Side-chain recognition between a nanobody and a DUF5675 family protein

An arginine on a strand near the end of the target chain lends its positive charge to a site it shares with an aspartate and several aliphatic residues. The target is a DUF5675 family protein from Hymenobacter, possibly a single domain of it, and the binder is a nanobody. All structures and binding effects here are computed, and none has been measured.

Target sequence: MKTATLVVTRKWLSKKCTVGQLTLNGILFCYTLEDVVRKSGEAKVHSATAIPAGTYPVILNISNRFKKLMPLVQNVPGFAGVRIHPGNTAADTQGCLLVGLSKMQTNDKIYNSQAAYEQLMAKLVEFDRITLTIQ

Starting nanobody: QVQLQESGGGLVQPGGSLRLSCAASGRVFNIDSMSWFRQAPGKEREFVAVAEKAGDRTFYADSVQGRFTVSRDDAKNTVYLQMNSLKPEDTAVYYCAILIQLSPTDYRRYWGQGTQVTVSS

Backbone model:
Amino acid sequence: MKTATLVVTRKWLSKKCTVGQLTLNGILFCYTLEDVVRKSGEAKVHSATAIPAGTYPVILNISNRFKKLMPLVQNVPGFAGVRIHPGNTAADTQGCLLVGLSKMQTNDKIYNSQAAYEQLMAKLVEFDRITLTIQ
Amino acid sequence: QVQLQESGGGLVQPGGSLRLSCAASGRVFNIDSMSWFRQAPGKEREFVAVAEKAGDRTFYADSVQGRFTVSRDDAKNTVYLQMNSLKPEDTAVYYCAILIQLSPTDYRRYWGQGTQVTVSS
């Protein structure tokens, strides 16, 4: 059984978005961008709130929105349809996890998101099981 | 344990057709999807087609859309790939895969051994 262990480490948290780093099986793969991480007791802002820290199963299935086979993050409390997909800024995320090959110095944008996404998908299709840890 | 057995590969001329089959046996409860991937020499494995149980949805890679049809027979735990209008670019080892939900938090993909498809004059 081949397992892909994805770990996102949230490093740059702001009132606009959350930028982090993604490792695949312990090896640095790319940057990430999520919506704002909200504290316990804060109201969730629909399509603008990062998912809770934790470990989640991930499957590859068809996205109705993108009409493609894409990663779906499962069992996220209070969230549905959380995907890993291309995008550059918080406005592109709509509650999802974005990936990119580089980041802006100010930590409010990532770049080369389509390329990062394609490279990640090429790896994920090789694995039998996928998990995502957000920390 | 889950075992997958592909069949139906072979040599075919450009423009020809082949039908691949893949039968799943063993512990095959809660099949979420059945799919086909392919890998040409020197290339990474790529997605070809998927038949999802939810909503009976099918989806295809752009490179095969309109030429390939995926279907499944749930009574036999079998997935098929009808490949029409074959091109030399379709030459690859074709793998079937199934995604099984073992528990609410545990999903696993199982792979077949692969079957060779060669499209050549």

Numbering is sequential along each chain and follows no antibody scheme. At the start, the nanobody's CDR2 gathers around target Ile62, while CDR3 spans target Ile59, Gln74, Asn75, Asp128 and Arg129. Every mutation is made in the nanobody and judged against the parent, the best design so far.

1. The pair p.Gly55Asn/p.Arg108Tyr gives a better predicted binder and becomes the parent. Position 55, in CDR2, makes no lasting target contact before or after. In CDR3, Arg108 rests on target Met1 but brings its positive charge close to target Arg129. Tyr108 keeps the Met1 contact, lies against target Asp128 and Arg129, and hydrogen-bonds to Asp128. Relief of repulsion and a closer fit are plausible causes, although neither mutation is tested alone.

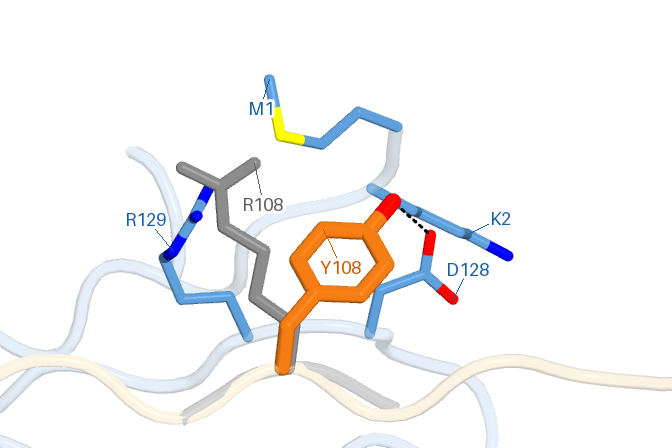
Position 108 in p.Arg108Tyr, with the old side chain gray, the new one orange, and target Met1, Lys2, Asp128 and Arg129 blue. Only one of the repeated predictions is pictured each time, with dashes for its possible hydrogen bonds; the description keeps to bonds found in a majority of the models.

2. The combination p.Arg57Leu/p.Arg109Lys is predicted to be strongly deleterious. In the parent, Arg57 of CDR2 hydrogen-bonds to target Asn64. Arg109 of CDR3 bonds to the backbone of target Leu60 and lies along target Asp128, pairing with it backbone to backbone. Leucine has no side-chain donor and lysine has fewer than arginine, but the variant cannot be placed reliably and the two effects cannot be separated.

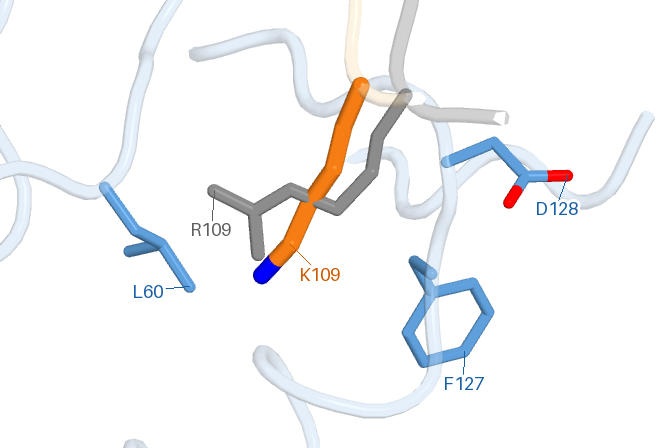
The p.Arg109Lys mutation beside target Leu60, Phe127 and Asp128.

3. With p.Asp106Gln, the nanobody is a much poorer predicted binder. Asp106, in CDR3, forms a salt bridge with target Arg129, and no dependable binding arrangement emerges for the variant. Glutamine is polar but longer and uncharged, which suggests that the carboxylate matters.

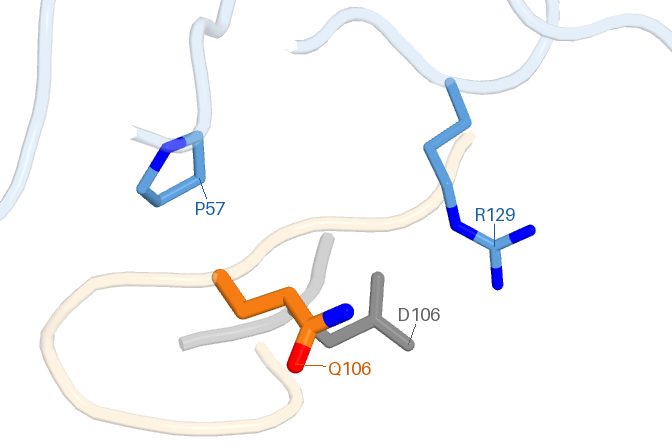
The p.Asp106Gln variant overlaid on the parent's pose, with target Pro57 and Arg129.

4. The CDR1 mutation p.Asp32Leu is computed to be favorable and is carried forward. Asp32 only grazes target Ile59, and Leu32 has no persistent target contact, although the nanobody's Tyr107 now also rests on target Pro57. Removing a charge beside a nonpolar patch may help, but the contacts do not establish the cause.

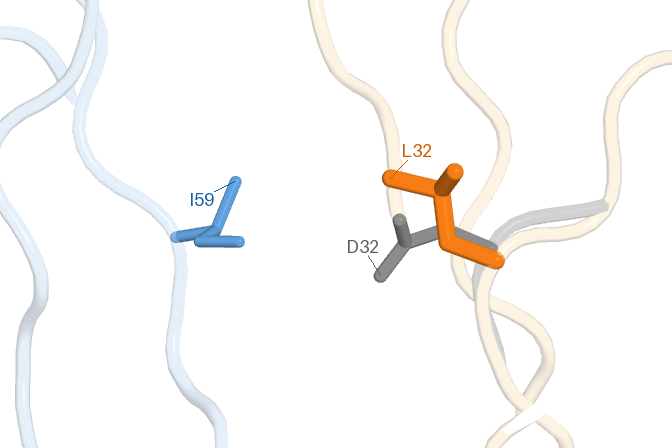
The p.Asp32Leu mutation near target Ile59.

5. A much poorer predicted binder results from p.Tyr107Leu. The CDR3 tyrosine covers target Pro57, Ile59 and Gln74 and hydrogen-bonds to Gln74. With leucine, the position of the nanobody becomes uncertain. Hydrophobicity alone seems insufficient where a broad ring and a polar tip both find partners.

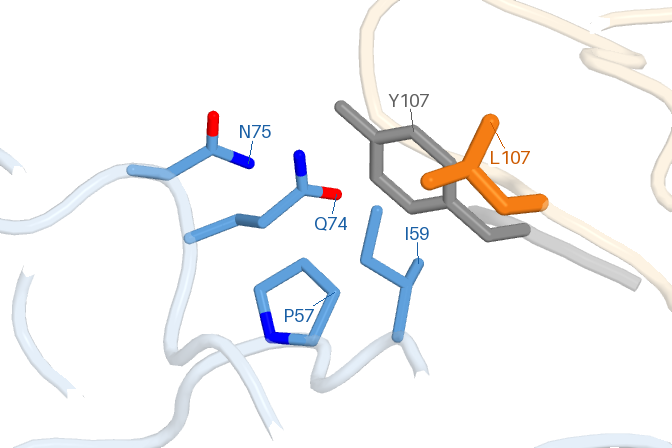
The p.Tyr107Leu mutation among target Pro57, Ile59, Gln74 and Asn75.

6. Together, p.Leu99Tyr/p.Tyr107Leu are computed to be highly unfavorable. Both parent residues lie in CDR3 and contact target Ile59, and the exchange yields no trustworthy model of the complex. Since p.Tyr107Leu alone is already very damaging, this shows only that a tyrosine at 99 does not compensate.

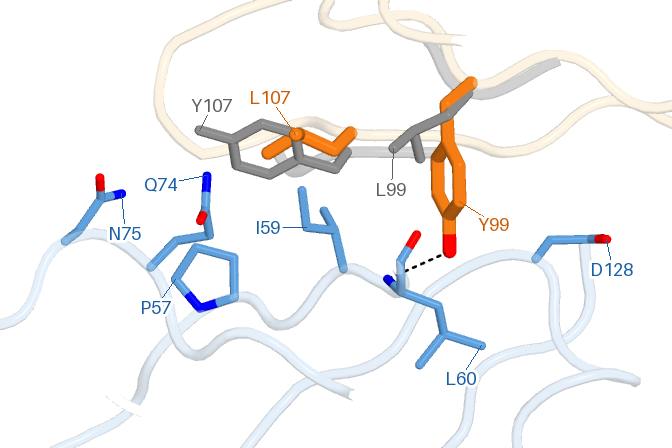
The p.Leu99Tyr/p.Tyr107Leu pair with target Pro57, Ile59, Leu60, Gln74, Asn75 and Asp128.

7. The mutation p.Pro104Tyr is predicted to be essentially neutral, so the parent stands. This CDR3 position hydrogen-bonds to target Asn75 through its own backbone, and tyrosine keeps that bond while adding contact with Asn75. A main-chain interaction can survive a large change of side chain, and here the extra contact brings no evident gain.

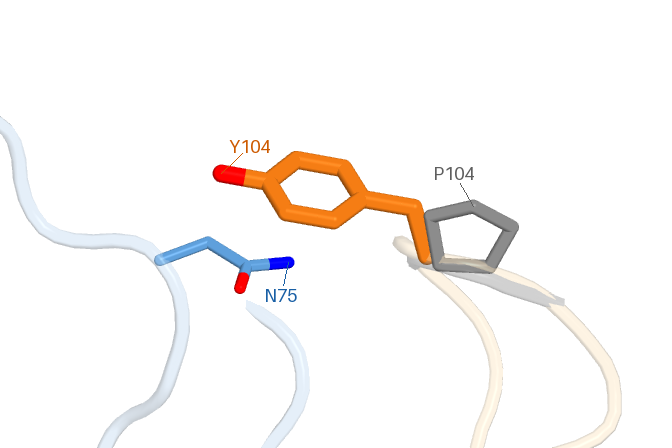
The p.Pro104Tyr mutation beside target Asn75.

8. The double mutation p.Pro104Leu/p.Asp106Tyr makes a far poorer predicted binder. The parent's backbone bond to target Asn75 and salt bridge to target Arg129 give way to an unresolved binding mode. Position 104 has already accepted a bulky residue, so the lost charge at 106 is the likelier cause, though it is not isolated here.

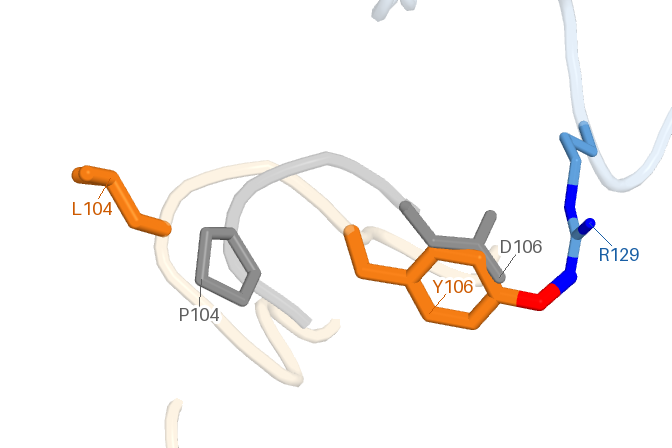
The p.Pro104Leu/p.Asp106Tyr pair, with target Arg129.

9. Introducing p.Tyr107Glu is predicted to be severely deleterious. No reliable complex is obtained. Glutamate could in principle accept a hydrogen bond from target Gln74, but it would replace the ring over target Pro57 and Ile59 with a charge, probably a poor match for their hydrocarbon surfaces.

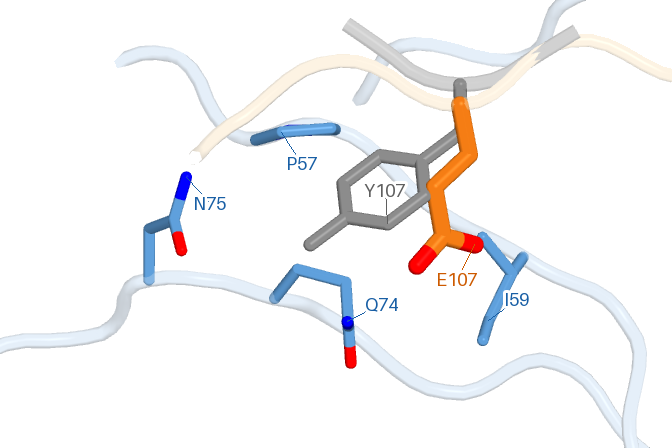
The p.Tyr107Glu variant superimposed on the parent's pose, with target Pro57, Ile59, Gln74 and Asn75.

10. The change p.Arg109Ile is computed to be very unfavorable. The arginine's contacts with target Leu60 and Asp128 go, and the variant has no well-defined placement. Isoleucine retains the main-chain groups that pair with Asp128, so the loss probably reflects the side chain, which is now short, branched and unable to donate hydrogen bonds.

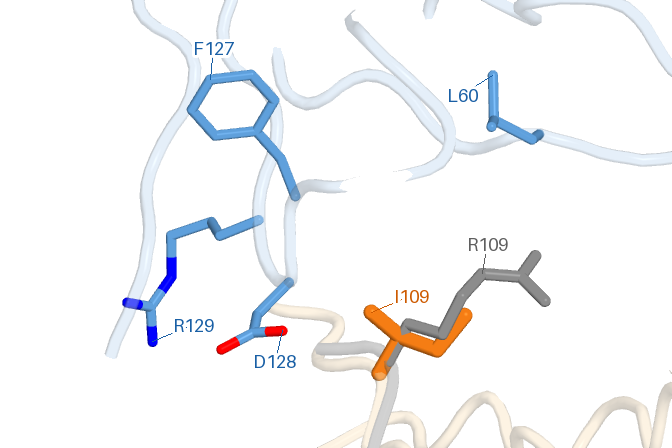
The p.Arg109Ile variant set on the parent's pose, with target Leu60, Phe127, Asp128 and Arg129.

11. The p.Tyr107Thr variant is a far poorer predicted binder. Threonine still meets target Ile59 but loses target Pro57 and Gln74, including the hydrogen bond. A hydroxyl on so short a side chain apparently cannot stand in for tyrosine's. Taken with leucine and glutamate, this points to a need for the ring's breadth and reach.

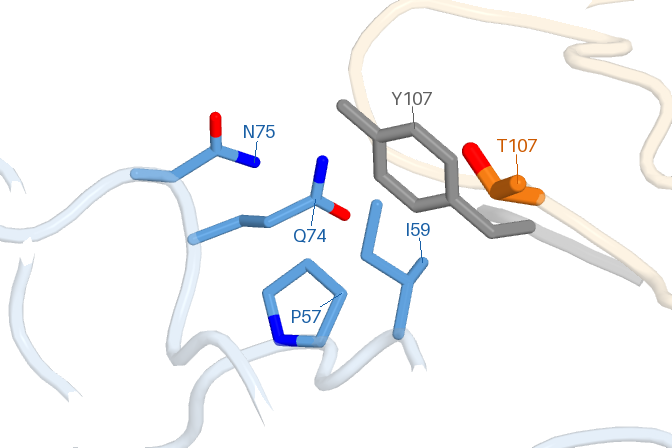
The p.Tyr107Thr mutation among target Pro57, Ile59, Gln74 and Asn75.

12. For p.Arg57Lys the predicted effect is about neutral, and the parent is kept. The hydrogen bond from Arg57 to target Asn64 fades to a glancing contact with lysine. That bond therefore seems dispensable, at least while the side chain stays long and basic.

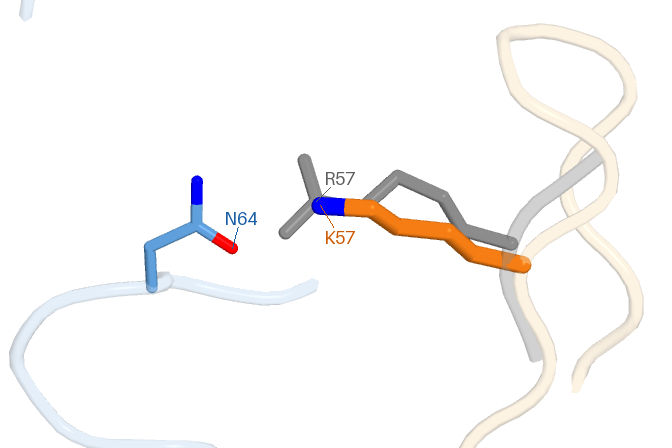
The p.Arg57Lys mutation beside target Asn64.

13. The pair p.Thr105Ser/p.Asp106Asn is predicted to be strongly deleterious. At CDR3 position 105, either residue only brushes target Pro57 and Asn75. Asn106 still hydrogen-bonds to target Arg129, but the salt bridge is gone. Because asparagine nearly matches aspartate in shape, charge is the probable explanation, though a contribution from Ser105 cannot be excluded.

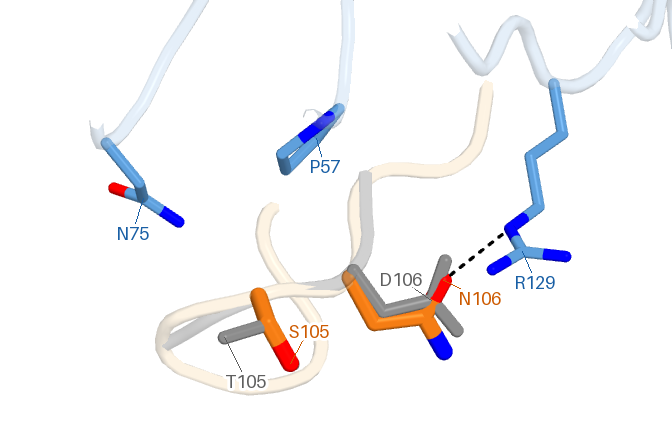
The p.Thr105Ser/p.Asp106Asn pair with target Pro57, Asn75 and Arg129.

14. The substitution p.Leu99Ile is computed to be highly unfavorable. Leu99 sits against target Ile59, whereas its isomer leaves the complex without a credible arrangement. Hydrophobicity hardly changes, so branching next to the backbone may disturb the fit or the shape of CDR3.

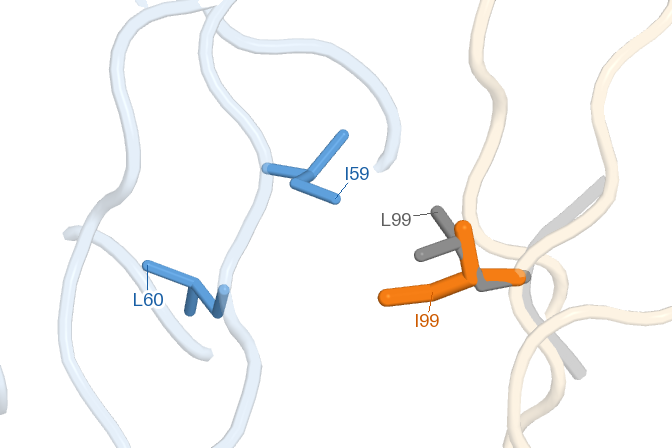
The p.Leu99Ile mutation beside target Ile59 and Leu60.

15. With p.Asp106Val, the design is a much poorer predicted binder. Valine offers target Arg129 neither a charge nor a side-chain hydrogen bond, and the nanobody cannot be positioned with confidence. This again suggests that the salt bridge helps secure CDR3.

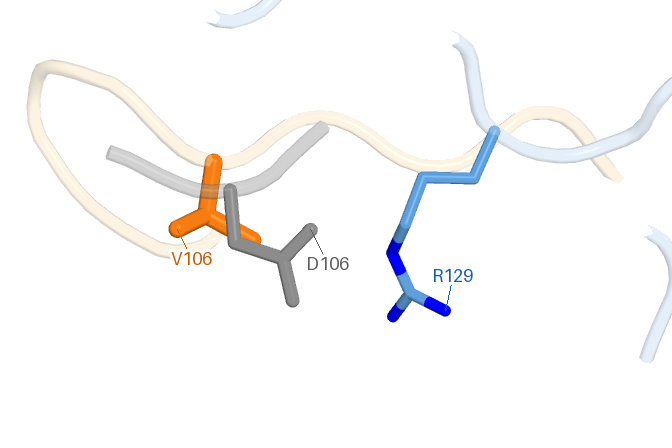
The p.Asp106Val variant overlaid on the parent's pose, with target Arg129.

16. On its own, p.Leu99Tyr is predicted to be deleterious. Tyr99 keeps the contact with target Ile59, adds target Leu60 and hydrogen-bonds to the Leu60 backbone. The nanobody's Arg109 loses its own bond to that backbone and turns to those of target Leu124 and Val125, while its Phe59 gains contact with target Lys67. The added contacts do not explain the decline, but the results with isoleucine and tyrosine suggest a space fitted to leucine's shape.

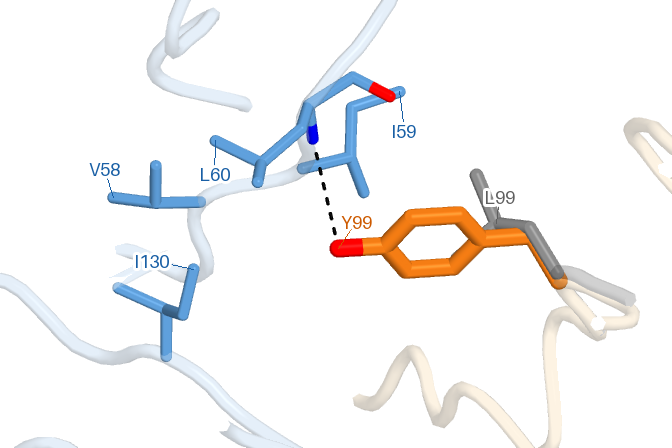
The p.Leu99Tyr mutation among target Val58, Ile59, Leu60 and Ile130.

17. The CDR2 mutation p.Phe59Leu yields a better predicted binder, which becomes the parent. In the preceding parent, Phe59 rests only on target Ile62, whereas Leu59 also meets target Lys67, Lys68 and Leu69. The smaller, more flexible side chain may settle better against this strand, where lysine stems add nonpolar surface. Elsewhere, the nanobody's Arg57 gains contact with Ile62, and its Arg109 trades the backbone of target Leu60 for that of Val125.

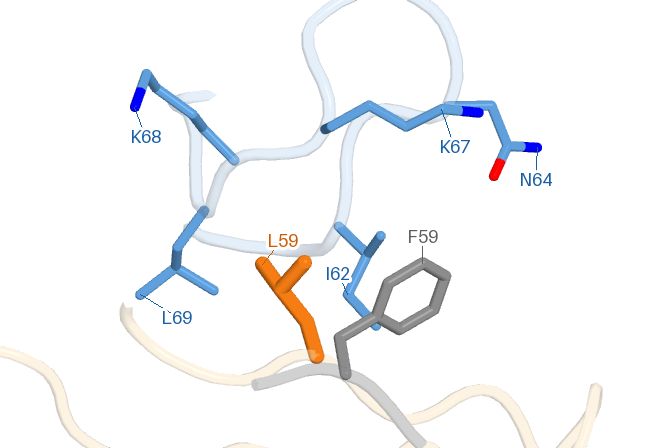
The p.Phe59Leu mutation among target Ile62, Asn64, Lys67, Lys68 and Leu69.

18. The mutation p.Asp106Ser is computed to be unfavorable. Serine makes only marginal contact with target Arg129, and the nanobody shifts. Its framework residues Phe37 and Phe47 leave target Val125 and Leu69, respectively, for Ile62, with Phe47 also reaching target Lys67. Its Glu52 loses a hydrogen bond to the Ile62 backbone. The salt bridge thus appears to help hold the whole interface in register.

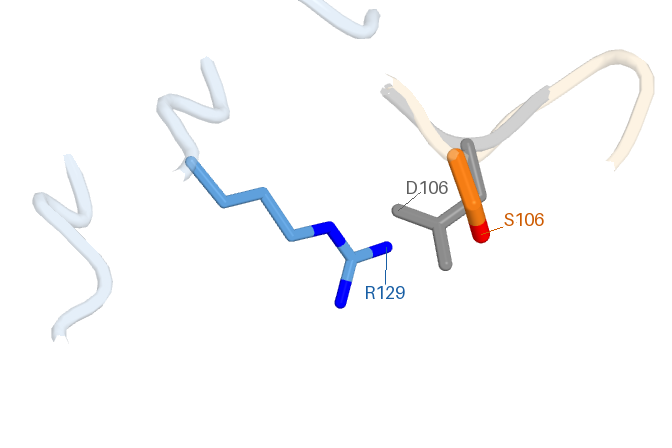
The p.Asp106Ser mutation beside target Arg129.

The best design is that of trial 17, carrying p.Asp32Leu/p.Gly55Asn/p.Phe59Leu/p.Arg108Tyr. It is a far better predicted binder than the start, and its interface is modelled with confidence.

Final nanobody: QVQLQESGGGLVQPGGSLRLSCAASGRVFNILSMSWFRQAPGKEREFVAVAEKANDRTLYADSVQGRFTVSRDDAKNTVYLQMNSLKPEDTAVYYCAILIQLSPTDYYRYWGQGTQVTVSS

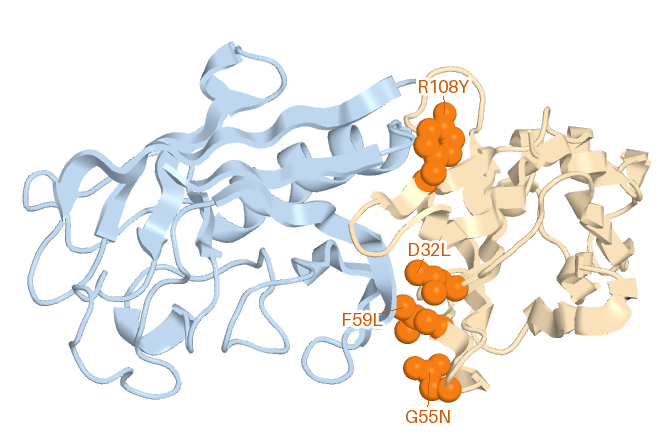
The final complex, with the target pale blue, the nanobody pale orange, and side chains that differ from the start as orange spheres.

Against this target, the predictions favor a CDR3 with aspartate at 106 for target Arg129, tyrosine at 107 across target Pro57, Ile59 and Gln74, leucine at 99 against Ile59, and arginine at 109 along target Asp128 and nearby backbone. Tyrosine at 108, introduced together with Asn55, appears to suit Asp128 and Arg129 better than a positive charge does. Outside CDR3, leucine is preferred at 59, facing target Ile62 and Lys67 to Leu69, and at 32, just off the interface. The nanobody's Phe37, Phe47, Val50, Glu52 and Trp111 supply further contacts but remain untested. Position 57 tolerates lysine and position 104 tyrosine, without predicted gain. The predictions argue against removing the charge at 106, the ring at 107 or the arginine at 109, and against β-branching or aromatic bulk at 99.